The target is the chaperone modulator CbpM from Micromonosporaceae.

Target sequence: MPYTLVRSAKTARLSLDAFAADADVHPELLRRLVNLGLIDPYVDSAGQFWFSPTQLSTLARARRLHDGLGLNYAAVGIVLDLLARIDELEAAVRSGRRPARRSPPWT

Starting minibinder: SALDELYDLLSRLPYLPDEDQSLLAKAVEVTTNPKIKRAFRARLEAFRNNGEINVSRDEDGAVVLRVKIGGEIVEVLRFSAGDAN

Structure prediction before any mutation:
């Protein structure tokens, strides 16, 4: 293979300020979202936060729920946890580690 | 859209197993929007009373949640585009 797009070491690491700028949010809001557990950055040995670009989609979803449904950010965090839990269960059902739950019987 | 996110969340809640009731109880506790809080409370009540929920969209795109407990079906929530902030 004479030419390869190597992506194996591409843990892109955005500083708090760079990530906030990319997401168009104030850094103080981003710090609050980290404290609420909505965004889980890598924390280095100096205590600085580093974000992945893929977390921008998580933030965008959180903002849609907050702005669109009038959910406070603490509630948004719990909603995202619920959705992640359901995703885990669906994956476990597909792999056979867990039996499928029955659909509700009525409409 | 926000309505699509709400529909996705609520329509998947029936499949949340009983062991995850505490996470749903946290959602009830921390949610300040009264309609959304009522939706979470209704799902939690269904867990506790062997009830069921059904979630649908009406012809205007509103998200509609109904609860069945003891054979009685009650519409708990109708969240329209006008309810979105």

Every structure and effect described here is a computed prediction, not a measurement.

Problem: Do the binder replacements L13R and R66E improve the fit to CbpM?

Solution: No, predicted binding worsens sharply. Originally, L13 in helix 1 grazes target I86, and R66 in strand 2 grazes target W106. The mutant has no reliable docked structure, and such light contacts don't explain why.

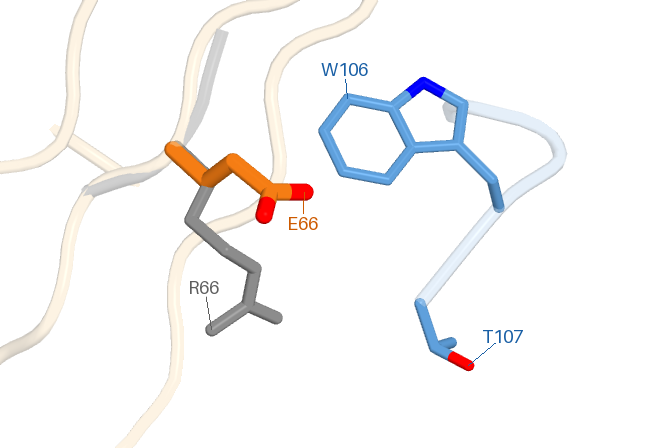
Binder R66E overlaid near target W106 and T107, with the old side chain gray, the new orange and the target blue. Dashes in these pictures mark polar contacts in a single prediction; the text counts only contacts that most of the models share.

Problem: True or false: D18Q, T31Y and N85Q weaken binding.

Solution: True, the mutant is predicted to bind far less well. In the baseline's loops, T31 rests against target A75 and N85 hydrogen-bonds to target G68 through its backbone, while D18 has no steady partner. Tyrosine may be too bulky here, but no dependable complex emerges to check.

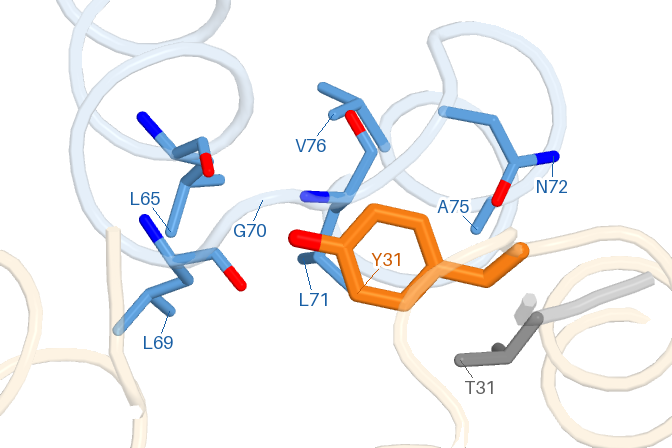
Binder T31Y overlaid near target L71, N72 and A75.

Problem: Estimate whether L9V, T32E and N33T improve, impair or maintain binding.

Solution: They likely impair it. Binder V9 still meets target V79 and L83, though with less bulk. In the binder's loop, E32 keeps the backbone hydrogen bond to target N72 but loses threonine's additional one, and T33 bonds to the backbone of target G70 instead of L69. Any of these could contribute.

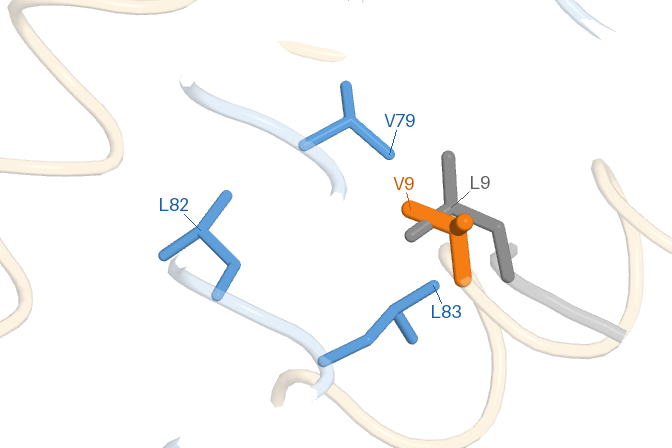
Binder L9V beside target V79, L82 and L83.

Problem: Do E5K and L9I, both in helix 1, improve complementarity?

Solution: No, modelled binding is much worse, with no trustworthy placement. Binder E5 forms salt bridges with target R61 and R64, which lysine would probably repel. Isoleucine's branching may also disturb the packing against target V79 and L83.

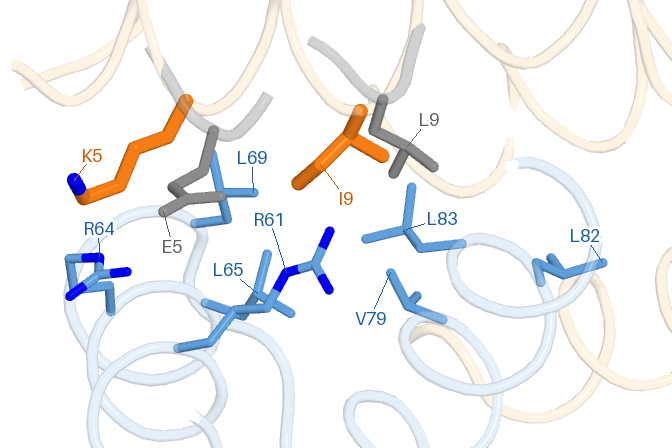
Binder E5K and L9I with target R61, R64, V79 and L83.

Problem: True or false: with L9A and Y15L, the binder no longer matches the baseline.

Solution: True, predicted binding falls steeply, leaving the docking uncertain. Alanine removes most of the side chain that meets target V79 and L83, while leucine replaces a ring lying along target R102, S103 and P104. Lost packing at either site could be responsible.

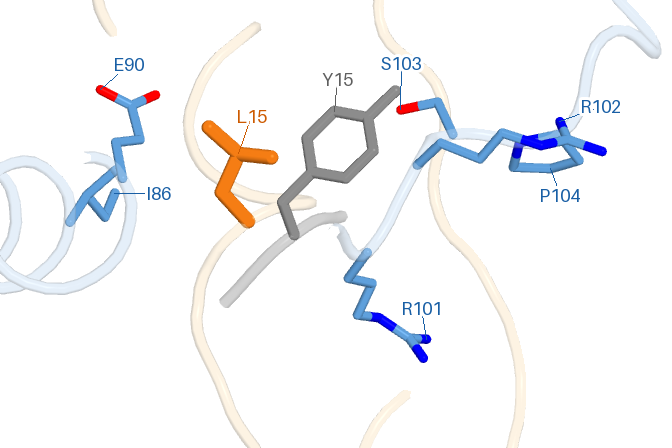
Binder Y15L near target R102, S103 and P104.

Problem: Are L13M and L16Y likely to improve, impair or maintain binding?

Solution: They likely improve it, and this mutant becomes the baseline. Binder M13 only brushes target I86, as leucine did. In the loop after helix 1, Y16 keeps leucine's contact with target I86 and adds L89, suggesting that the ring covers more hydrophobic surface. Elsewhere, binder A84 gains target G68 and L69, while binder D8 loses its salt bridge to target R61.

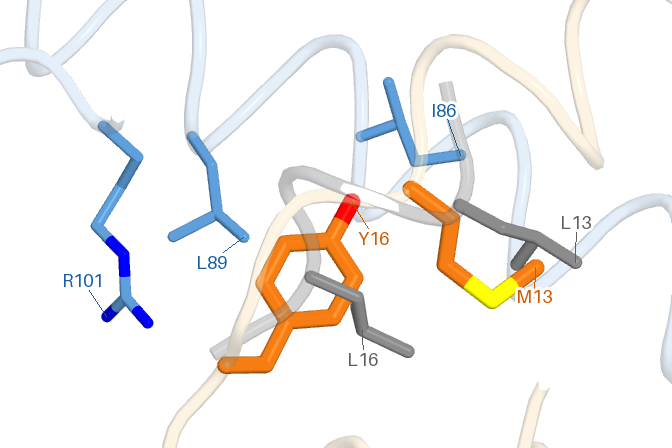
Binder L16Y and L13M overlaid near target I86, L89 and R101.

Problem: Do E5L, R12K and L24E make a better interface?

Solution: No, computed binding is far worse, and no convincing complex forms. Leucine cannot keep E5's salt bridge to target R61, and lysine may not reproduce R12's bridges to target D87 and E90. L24E also puts a charge near the target's hydrophobic L82. Their effects cannot be separated.

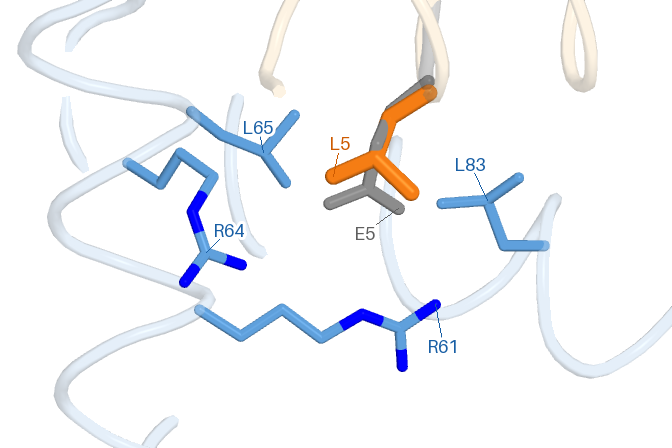
Binder E5L among target R61, R64, L65 and L83.

Problem: True or false: Y16W, L23M and F79W loosen the binder's hold.

Solution: True, the predicted hold is much weaker. Binder W16 trades target L89 for L82 and a backbone hydrogen bond to R101, while M23 keeps target D81 and L82. On strand 3, W79 loses phenylalanine's contact with target L69. Binder E5 also loses its salt bridge, so the larger rings may unsettle the wider fit.

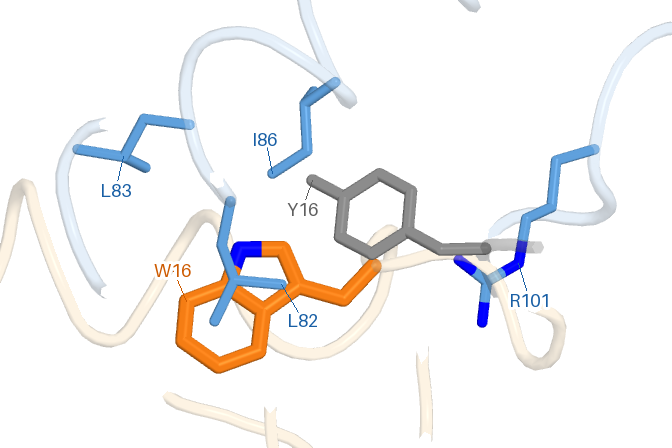
Binder Y16W overlaid near target L82, I86 and R101.

Problem: Estimate the effect of E19Q, D20E and N33M on binding.

Solution: They likely impair it severely. Both helix 2 replacements lose salt bridges to target R85. Binder M33 leans on target G70, but its side chain cannot supply asparagine's hydrogen bond to the L69 backbone. Which loss matters most is unclear.

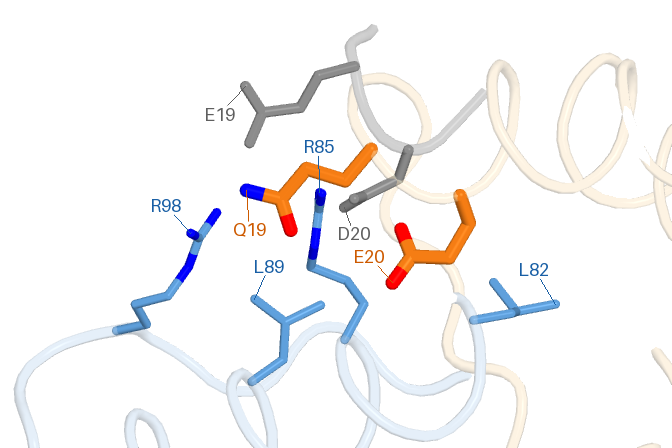
Binder D20E and E19Q near target L82, R85, L89 and R98.

Problem: Do A2V and K68Y improve complementarity?

Solution: No, predicted binding worsens. Binder V2 touches target G68 and L69 just as alanine did. On strand 2, Y68 loses lysine's contact with target W106, as do binder E52, N54 and I73, so a looser fit to the target's tail may contribute.

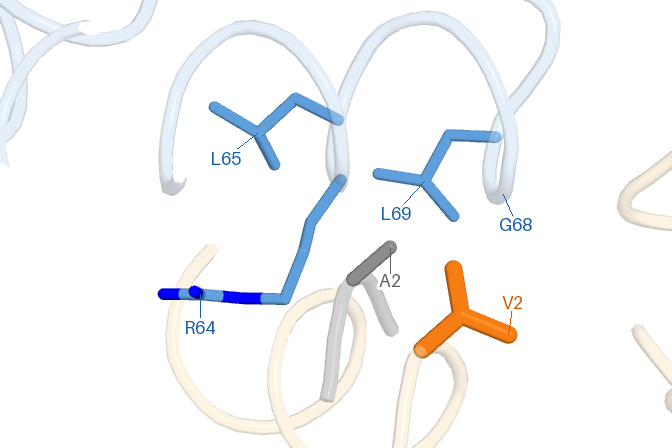
Binder A2V beside target L65, G68 and L69.

Problem: True or false: L9D alone binds less well than the baseline.

Solution: True, expected binding drops drastically, with no credible docking. Binder L9 nestles against target V79, L82 and L83. Aspartate would bury a charge among these hydrophobic side chains, probably at a high cost.

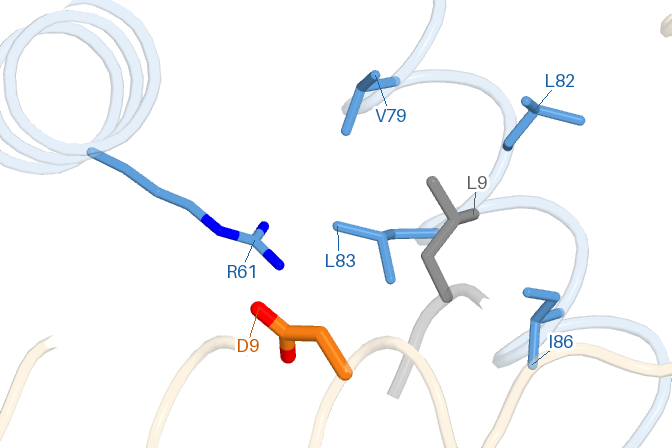
Binder L9D overlaid near target V79, L82 and L83.

Problem: Would N33A and A84P improve, impair or maintain binding?

Solution: They likely impair it. Binder A33 cannot make the side-chain hydrogen bond to target L69's backbone, and P84, near the binder's end, keeps target L69 but loses G68. New contacts from binder I36 and N85 to target L69 apparently fail to compensate.

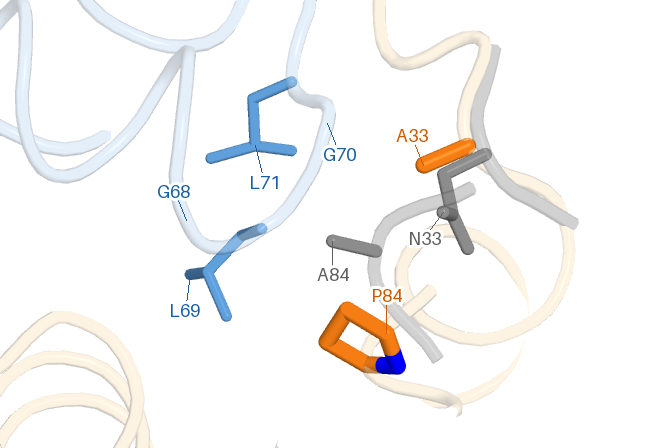
Binder A84P and N33A overlaid along target G68 to L71.

Problem: Do A2W and L9I improve the fit?

Solution: No, modelled binding is far weaker, and the binder's placement is unresolved. Tryptophan may crowd target G68 and L69, where alanine fits. Isoleucine keeps position 9 hydrophobic but presents a different shape to target V79, L82 and L83, which may also hurt.

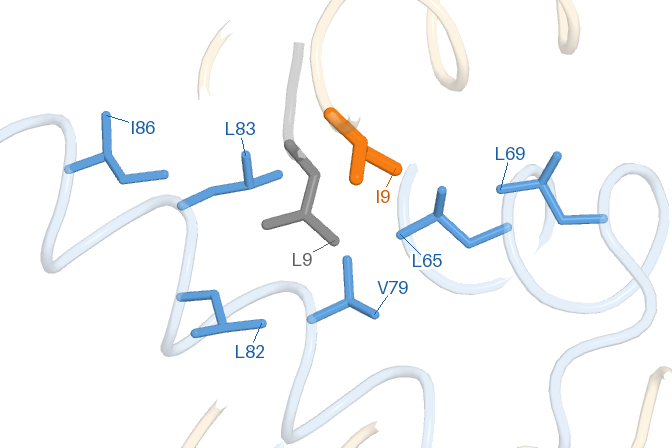
Binder L9I facing target V79, L82 and L83.

Problem: True or false: N33D and I53L reduce binding.

Solution: True, and the predicted loss is large. Aspartate lacks asparagine's hydrogen-bond donor, plausibly explaining the missing bond to target L69's backbone. Neighbouring binder T32 also loses its backbone bond to target N72, and on strand 1, L53 gives up isoleucine's contact with target P104.

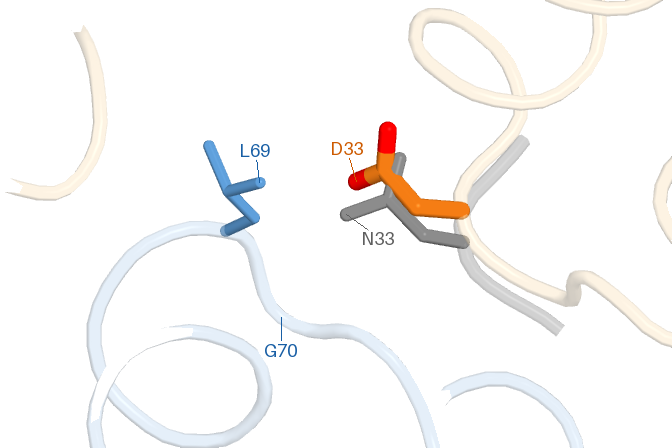
Binder N33D beside target L69 and G70.

Problem: Estimate whether D20T improves, impairs or maintains binding.

Solution: It likely improves binding, and joins the baseline. This helix 2 position surrenders its salt bridge to target R85, and threonine only skims L82, R85 and L89. Meanwhile, binder M13 and Y15 gain packing on target I86 and R101, respectively. A small, neutral residue may suit this partly hydrophobic spot better than an acid.

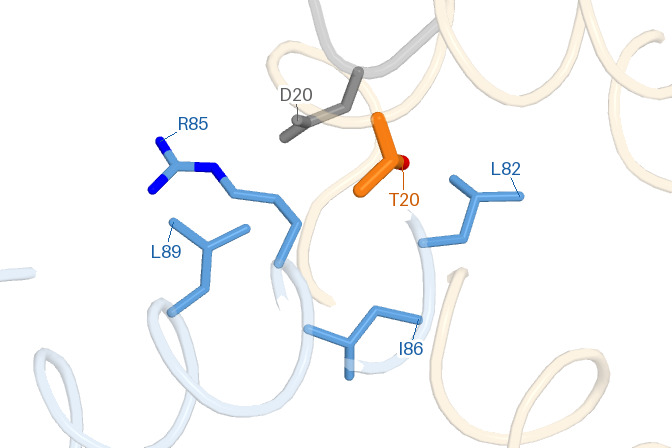
Binder D20T near target L82, R85, I86 and L89.

Problem: Do P14K, F47L and I53V improve complementarity?

Solution: Yes, predicted binding improves, and all three are kept. Binder position 14 swaps a faint contact with target R101 for one with S103, position 47 in helix 3 still has no steady partner, and V53 no longer grazes the target's tail. Binder T20 now settles against target I86, but other contacts disappear, including binder E19's bridge to target R85. The contacts offer no clear explanation.

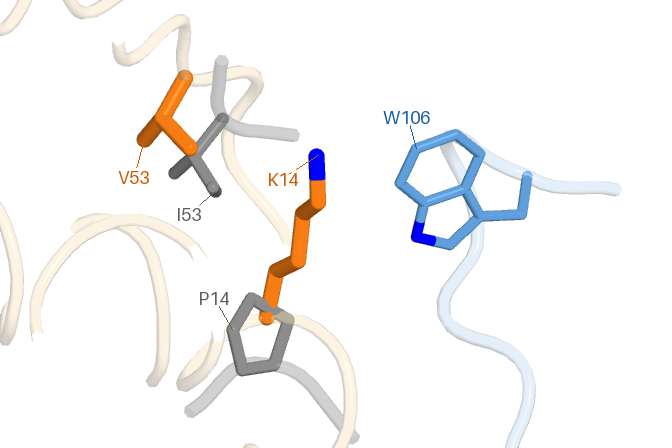
Binder P14K and I53V with target W106.

The best design carries L13M, P14K, L16Y, D20T, F47L and I53V, and is predicted to bind far better than the start.

Final sequence: SALDELYDLLSRMKYYPDETQSLLAKAVEVTTNPKIKRAFRARLEALRNNGEVNVSRDEDGAVVLRVKIGGEIVEVLRFSAGDAN

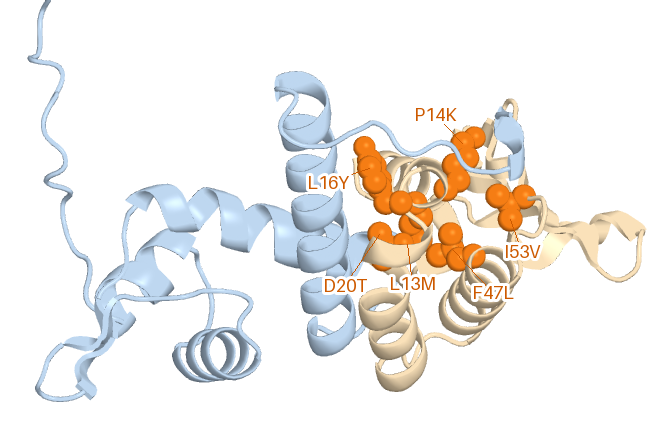
The final complex, with the target pale blue, the binder pale orange and the replaced side chains as orange spheres.

The predictions favor a binder that covers CbpM's hydrophobic helical face, from I78 to L89. Leucine at binder position 9 has the clearest support, with L23, A27, V30 and F40 extending the packing. Tyrosine at 16, introduced alongside M13, and a small, neutral threonine at 20 suit the region around target I86.

Around that core, they favor an acid at binder position 5 for target R61, arginine at 12 for target D87 and E90, and hydrogen-bonding T32 and N33 for the target's L69 to N72 stretch. Binder A2, F79 and A84 supply nonpolar packing around target L69. Salt bridges to target R85 and contacts with W106 appear dispensable, since the final design does without them.

Above all, avoid an acid at binder position 9. Shrinking or reshaping L9, replacing E5 or N33, and adding bulk at 2, 31 or 79 also look unfavorable, although that evidence comes only from combined replacements.